The target is a cupin type-1 domain-containing protein from Alphaproteobacteria.

Target sequence: MDQPEPHHLPPSTPFPNSPLPLLVYHDALPSDPAAVESLFARHGWTAAWVNGVYPFHHWHSSAHEVLGCTRGQARLRLGGPEGLLLDAIPGTVLVIPAGVAHCNEGSSPDFQVVGATDGGRDYDIVRGAPTARQRENLATLPLPKSDPVHGPGGPLPRLWRT

Starting nanobody, numbered sequentially along its chain: QVQLVESVGGLVQPGDSLRLSCAASGPFIHGLPYAWFRQVPGKEREFVSHIQQGFPAEYADSVEGRFTISRDSAKRTVYLQMNTLAPEDTAAYYCAARRNRFGDIYKSENYDSWGQGTLVTVSS

This is the structural model for those sequences.
């Protein structure tokens, strides 16, 4: 079973980030976006979409998110402007806890991810500090029961223990 | 292939309200940006409203304050609530979606899926 790289991203004003680690898998996907959607959906990560990543720092208060790169490449900044710099290439998977800022700092024209959320939750897009409601969302959002790549027996439920 | 189907429009009186719906189906439709456009015969399609998950709704100046766009992700449906209708609102109304969530929301060429259109007539 492939193990992800965990990255702990502390708060970086104005971004809350998360005590839960960002999880990064390498070379962990089929190439076809429909197969990636099926993989994520089998493990409870649904409401899939296909697109790029916004070129501004943003985070979600209401959902944990998975991104799977299927085409092209991007330089992604995680955890705010001084945060982790990561190259996303086909097969790269990012499991992004609610609160963790992410930004596309440059990508090939064909850069493509399949995105999904734990439980298929709708997400907000927040560019600044959390409001009181957004802080409540972060505090009450359930932990996923399943790893998007490996399922309920995978690394995520262990790595995201509180 | 995203498919969009608008509700039936109607004939209404000035000052009336009407709600249009747009049902979406197809692969990867969650979180797509949607817009409403309208067209008077002999004129180009005109931007009316845009909705995108996580962003404020956008409106043409001519409808702002009177029209409200909303979505129901569970039903995969977009709505346009049209209040205080006037004869100048008479048009064919089109629901549109775009896969690329980057780009100019006001340009019809940035939308790759379109409904068949539905006629709204406000009597004069």
């Amino acid at each position: 079973m492939d193990q992800p790289e965990p990255h702990h991203l502390p708060p970086s004003t104005p971004f809350p980030n998360s005590p839960l680690p960002l999880l990064v898998y390498h070379d962990a996907l089929p190439s076809d976006p429909a197969a990636v959607e099926s993989l994520f959906a089998r493990h409870g990560w649904t409401a899939a979409w296909v697109n790029g990543v916004y070129p501004f720092h943003h985070w979600h208060s209401s959902a944990h998110e998975v991104l799977g790169c299927t085409r092209g490449q991007a330089r992604l900044r995680l955890g705010g402007p001084e945060g982790l710099l990561l190259d996303a290439i086909p097969g790269t998977v990012l499991v992004i806890p609610a609160g963790v800022a992410h930004c596309n700092e440059g990508s090939s024209p064909d850069f493509q991810v399949v995105g999904a959320t734990d439980g298929g939750r709708d997400y907000d897009i927040v560019r600044g500090a959390p409001t009181a409601r957004q802080r409540e969302n972060l505090a009450t959002l359930p932990l996923p029961k399943s790893d998007p790549v490996h399922g309920p027996g995978g690394p995520l439920p262990r790595l995201w223990r509180t | 292939q995203v498919q969009l189907v608008e509700s039936v429009g109607g004939l209404v009186q000035p000052g009336d309200s009407l709600r249009l719906s747009c049902a979406a189906s197809g692969p990867f439709i969650h979180g797509l940006p949607y817009a409403w456009f309208r067209q008077v015969p002999g004129k180009e399609r005109e931007f009316v409203s845009h909705i995108q998950q996580g962003f404020p709704a956008e409106y043409a100046d001519s409808v702002e304050g009177r029209f409200t766009i909303s979505r129901d992700s569970a039903k995969r449906t977009v709505y346009l609530q049209m209040n205080t209708l006037a004869p100048e609102d008479t048009a064919a109304y089109y629901c549109a979606a775009r896969r690329n969530r980057f780009g100019d929301i006001y340009k019809s060429e940035n939308y790759d899926s379109w409904g068949q259109g539905t006629l709204v007539t406000v009597s004069s």

All structures and binding outcomes here are computed predictions, not measurements.

## Design 1

Q: Binder Q53 (CDR2) rests against target Y123, while R98 and G103 (CDR3) make no lasting contact. Is Q53L+R98M+G103L predicted to bind better than the starting nanobody?

A: Yes, far better, and it becomes the current lead. L53 touches target D122 and Y123, and binder R101 gains a hydrogen bond to target Y54. Nonpolar packing may help, but this design cannot separate the three mutations.

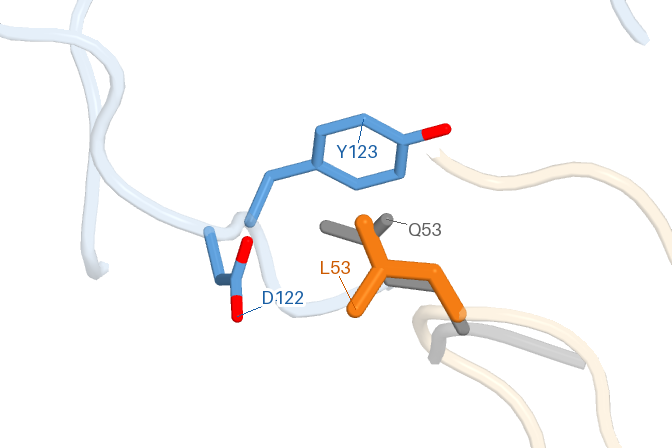
Q53L beside target D122 and Y123, with the old side chain gray, the new one orange and target residues blue. Throughout, dashed lines are the polar contacts of just the one model drawn; the text goes by what most predictions agree on, which may be fewer bonds.

## Design 2

Q: Binder F55 (CDR2) touches target Y54, F56 and I125, while I105 (CDR3) has no steady partner. Does F55L+I105P lose affinity?

A: No, it gains predicted affinity and becomes the current lead. L55 touches only target I125, P105 makes no steady contact, and binder R101 loses its hydrogen bond to target Y54. These contacts do not explain the gain.

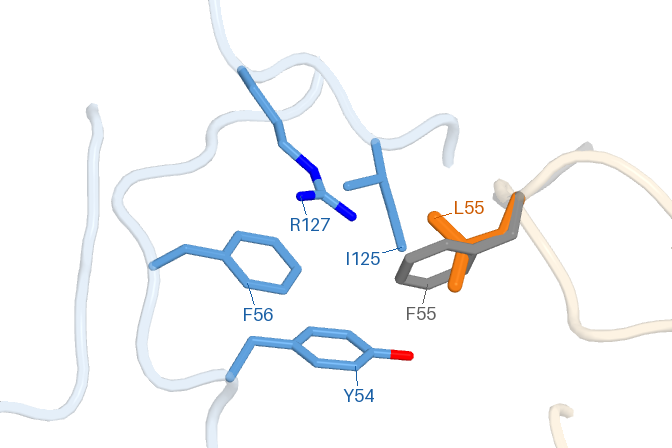
F55L beside target Y54, F56 and I125.

## Design 3

Q: Binder F28 (CDR1) nestles among target P33, E37, A48, W49 and V50. Binder L55 touches target I125, and F102 (CDR3) covers the target's G52–P55 loop. Is F28V+L55P+F102L a downgrade?

A: Yes, a large predicted downgrade, with no reliable binding pose. Losing two aromatic rings may weaken packing, and proline may distort CDR2.

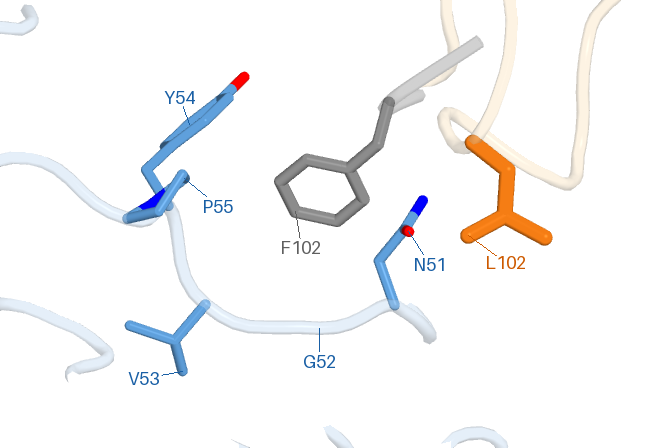
F102L, laid onto the earlier design's pose, beside target N51–P55.

## Design 4

Q: Binder F28 sits between a target helix and strand, and F102 lies along target G52–P55. Would F28M+F102P mature affinity?

A: No, it erodes predicted affinity. M28 keeps the old partners, reaches target V114 and forms a backbone hydrogen bond with target V50. P102 retains only target P55, so lost loop coverage may outweigh those additions.

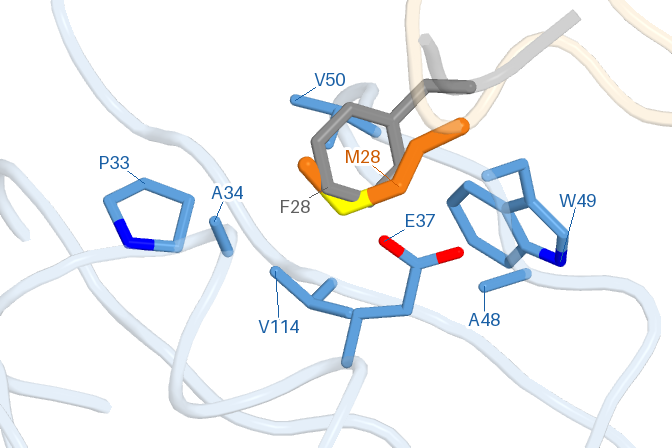
F28M beside target E37, W49, V50 and V114.

## Design 5

Q: Binder F28 and L55 meet the target's W49 patch and I125 respectively, and the backbone of R99 (CDR3) hydrogen-bonds to target N51. Which binds more strongly, F28Q+L55D+R99V or the current lead?

A: The current lead, by a wide predicted margin. The variant cannot be placed confidently, perhaps because polar glutamine and charged aspartate suit these largely nonpolar sites poorly.

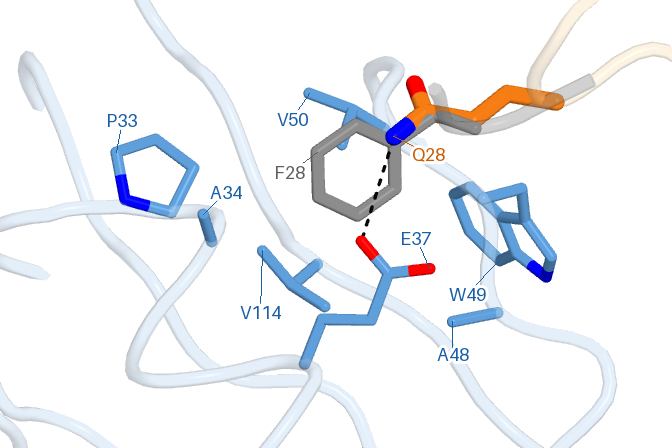
F28Q beside target P33, W49 and V50.

## Design 6

Q: Binder L53 lies against target D122 and Y123. What is the net effect of the reversion L53Q?

A: A net loss in predicted binding. Q53 still touches target Y123 and hydrogen-bonds to its backbone and to target D122, while binder H30 loses its bond to D122. This isolates a benefit of leucine, possibly because glutamine's bonds do not repay the cost of shedding water.

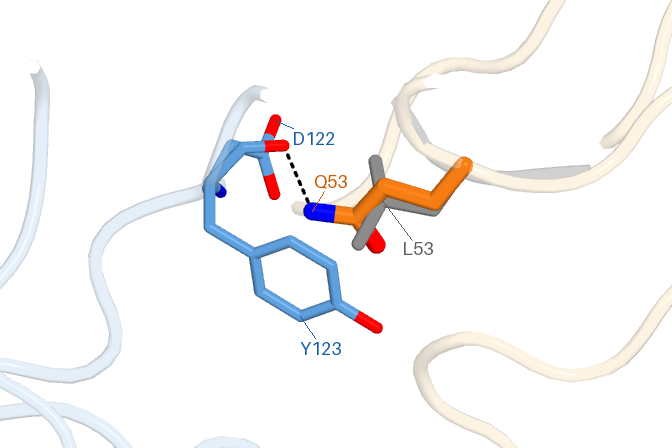
L53Q beside target D122 and Y123.

## Design 7

Q: Binder F28, R99 and F102 meet the target's W49 patch, N51 and G52–P55 loop respectively. Is F28L+R99Y+F102Y a better binder than the current lead?

A: No, it is predicted to be far poorer. No dependable pose emerges, so contacts cannot show which mutation is responsible.

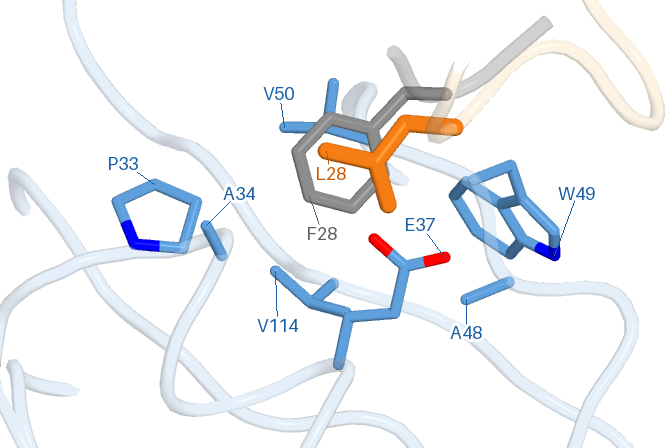
F28L beside target P33, W49 and V50.

## Design 8

Q: The ring of binder F102 spans target G52, V53, Y54 and P55. Does F102N lose affinity?

A: Yes, predicted affinity falls sharply. N102 hydrogen-bonds to target N104 and the backbone of target V53. The pose shifts, and binder H30 and Q52 lose their hydrogen bonds to target D122 and Y54. The target loop appears to need a broad nonpolar face, which asparagine lacks.

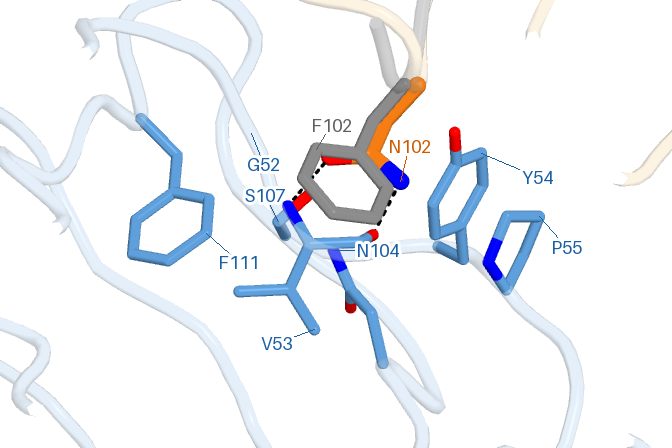
F102N near target G52–P55 and N104, with the old binder laid onto the new pose.

## Design 9

Q: Binder F28 and F102 cover the target's W49 patch and G52–P55 loop, while Q52 (CDR2) hydrogen-bonds to target Y54. Should F28Y+Q52G+F102V count as a downgrade?

A: Yes, a severe one in the prediction, leaving no trustworthy pose. Tyrosine's hydroxyl may crowd its site, glycine removes a polar side chain and valine offers less surface, but their shares are unknown.

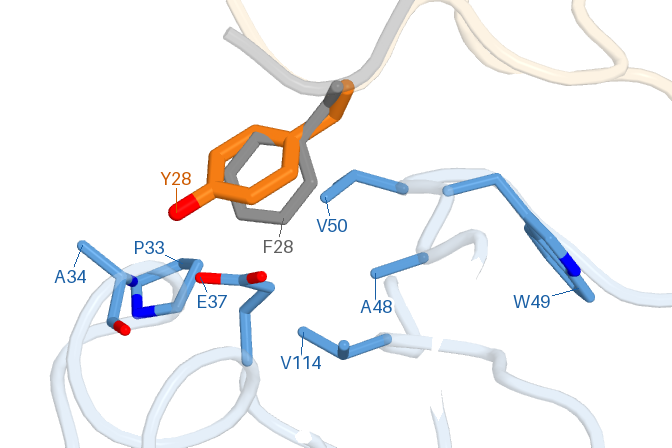
F28Y beside target P33, E37 and W49.

## Design 10

Q: Binder F28 occupies the target's W49 patch, while H30 (CDR1) touches target A47 and hydrogen-bonds to target D122. Is F28L+H30Y affinity-maturing?

A: No, it greatly erodes predicted affinity. L28 adds target V114, and Y30 reaches target W49 and Y123. However, binder L53, L55 and R101 lose contacts with target D122, I125 and Y123 respectively. The extra CDR1 contacts may come at the other loops' expense.

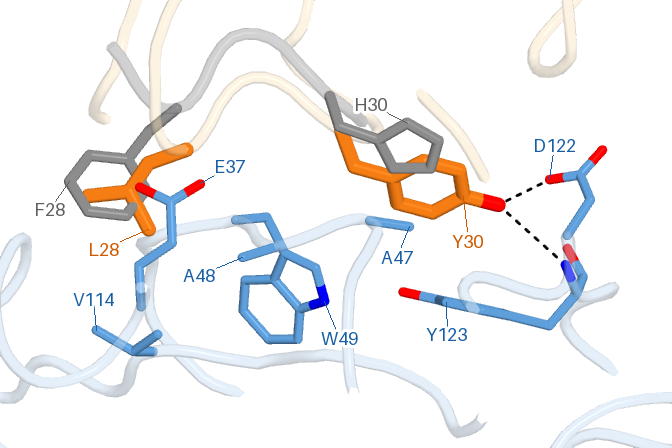
F28L+H30Y beside target E37, W49, D122 and Y123.

## Design 11

Q: Binder R101 (CDR3) lies against target W49, N51 and Y54, hydrogen-bonding to the target's Y123 and G52 backbone. Binder F28 meets the W49 patch, and L53 meets target D122 and Y123. How does F28K+L53Q+R101K rank against the current lead?

A: The current lead is predicted to bind far more strongly, and the variant has no convincing pose. L53Q is already unfavorable alone, and the lysines may bury a charge at position 28 and sacrifice arginine's flat, hydrogen-bonding tip at 101.

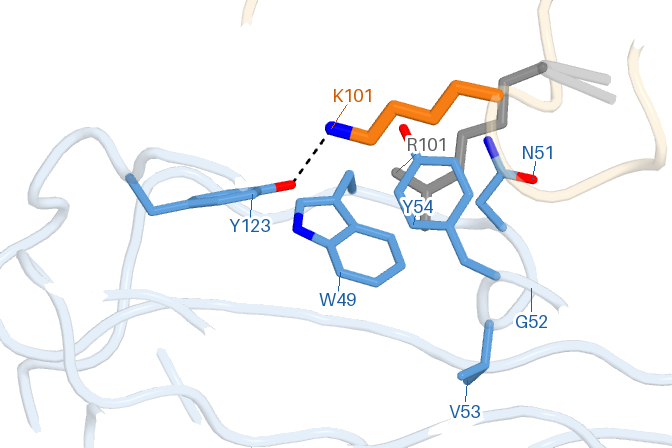
R101K beside target W49, G52, Y54 and Y123.

## Design 12

Q: The binder's own P33 (CDR1) has no steady target contact. What is the net effect of P33V?

A: A net gain in predicted binding, making this the current lead. V33 has no steady contact either, but binder L55 now touches target Y54, and the backbone of binder R101 hydrogen-bonds to target N51. Removing proline's constraint may let the loops settle differently.

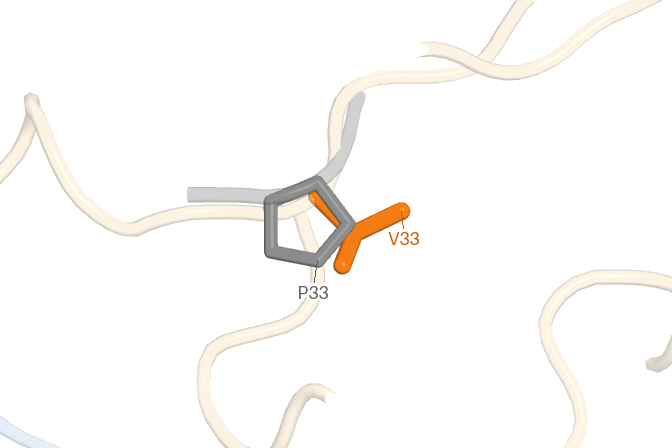
Binder P33V, with no target residue close enough to draw.

## Design 13

Q: Binder F28 sits in the target's W49 patch, and L55 touches target Y54 and I125. Is F28L+L55Y a better binder than the current lead?

A: No, it is predicted to be poorer. Both positions keep their partners, and L28 adds target V114 and a backbone hydrogen bond to target E37. Binder F102 loses target P55, but the contacts offer no clear explanation.

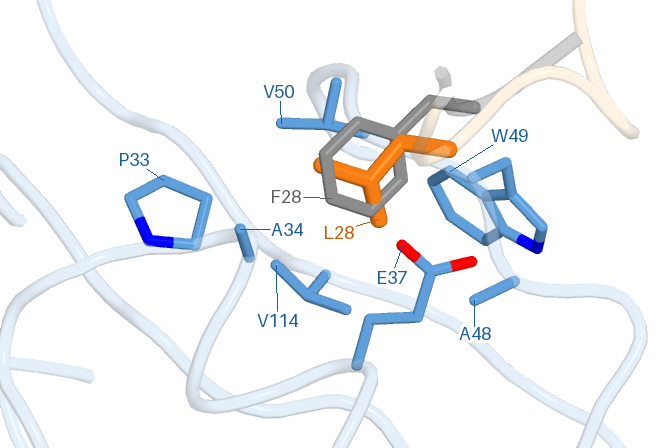
F28L beside target E37, W49 and V114.

## Design 14

Q: Binder H30 touches target A47, N100 (CDR3) grazes target N51, and binder R101 hydrogen-bonds to target N51, G52 and Y123. Does H30W+N100S+R101I lose affinity?

A: Yes, the predicted loss is large, and the pose is uncertain. Isoleucine cannot supply arginine's side-chain hydrogen bonds, though bulky tryptophan may also interfere.

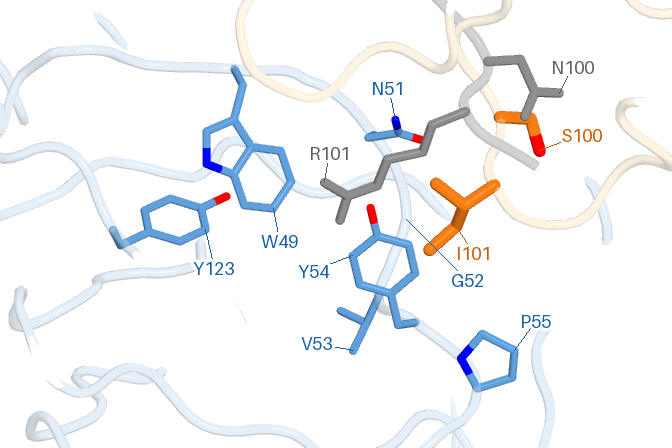
R101I+N100S beside target W49, N51, Y54 and Y123.

## Design 15

Q: Binder G54 (CDR2) pairs backbones with target I125, R99 bonds to target N51, and R101 bridges target G52 and Y123. Would G54I+R99T+R101L mature affinity?

A: No, predicted affinity drops steeply, with no credible pose. The backbone pairing may need glycine's flexibility, and leucine lacks arginine's polar tip, but neither effect is isolated.

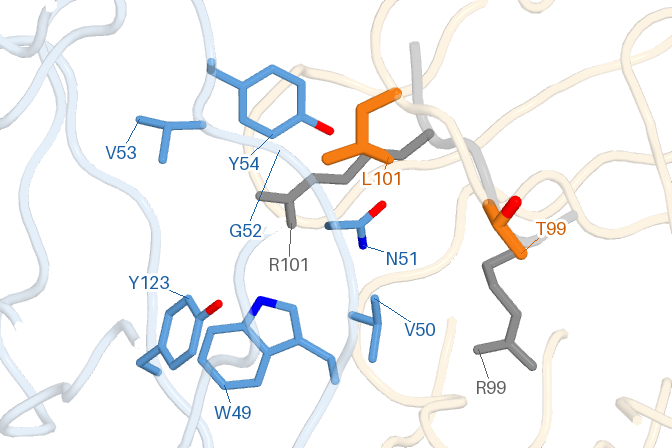
R101L+R99T beside target W49, N51, Y54 and Y123.

## Design 16

Q: Binder M98 has no steady partner, while R101 sits among target W49, N51, G52, Y54 and Y123. Which binds more strongly, M98F+R101F or the current lead?

A: The current lead, by far, in the prediction. F98 makes no lasting contact. F101 rests along target N51–Y54 but loses target W49 and all of arginine's hydrogen bonds, while binder F102 loses target G52 and Y54. Packing alone seems unable to replace R101, although M98F may contribute.

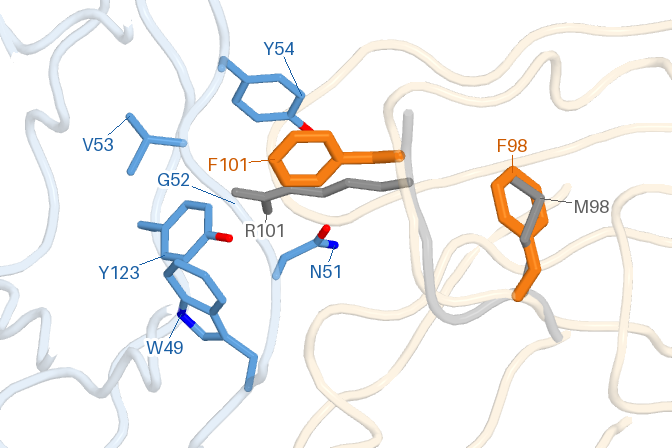
R101F+M98F with target W49, N51, Y54 and Y123.

## What the predictions favor

Design 12 is the overall best, carrying P33V+Q53L+F55L+R98M+G103L+I105P, and is predicted to bind far better than the start.

Final sequence: QVQLVESVGGLVQPGDSLRLSCAASGPFIHGLVYAWFRQVPGKEREFVSHIQLGLPAEYADSVEGRFTISRDSAKRTVYLQMNTLAPEDTAAYYCAAMRNRFLDPYKSENYDSWGQGTLVTVSS

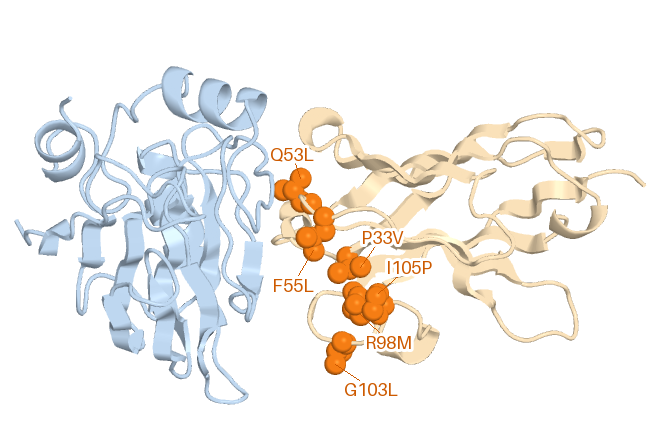
The final complex, with the target pale blue, the binder pale orange and side chains that differ from the start as orange spheres.

The predictions favor three binder anchors: phenylalanine at 28 in the target's W49 patch, arginine at 101 for both packing and hydrogen bonds, and phenylalanine at 102 across target G52–P55. Only F102 is tested alone, so the case for the others rests on combined mutations.

Around these anchors, they favor leucine at 53 against target D122 and Y123, and valine over proline at binder position 33. Leucine at 55, introduced alongside I105P, covers target Y54 and I125. Binder H30 adds packing, while Q52, framework S73 and the backbones of G54 and R99 supply hydrogen bonds.

The predictions argue against shrinking the aromatic anchors, replacing R101 or swapping nonpolar packing for polar side chains, even where new hydrogen bonds appear.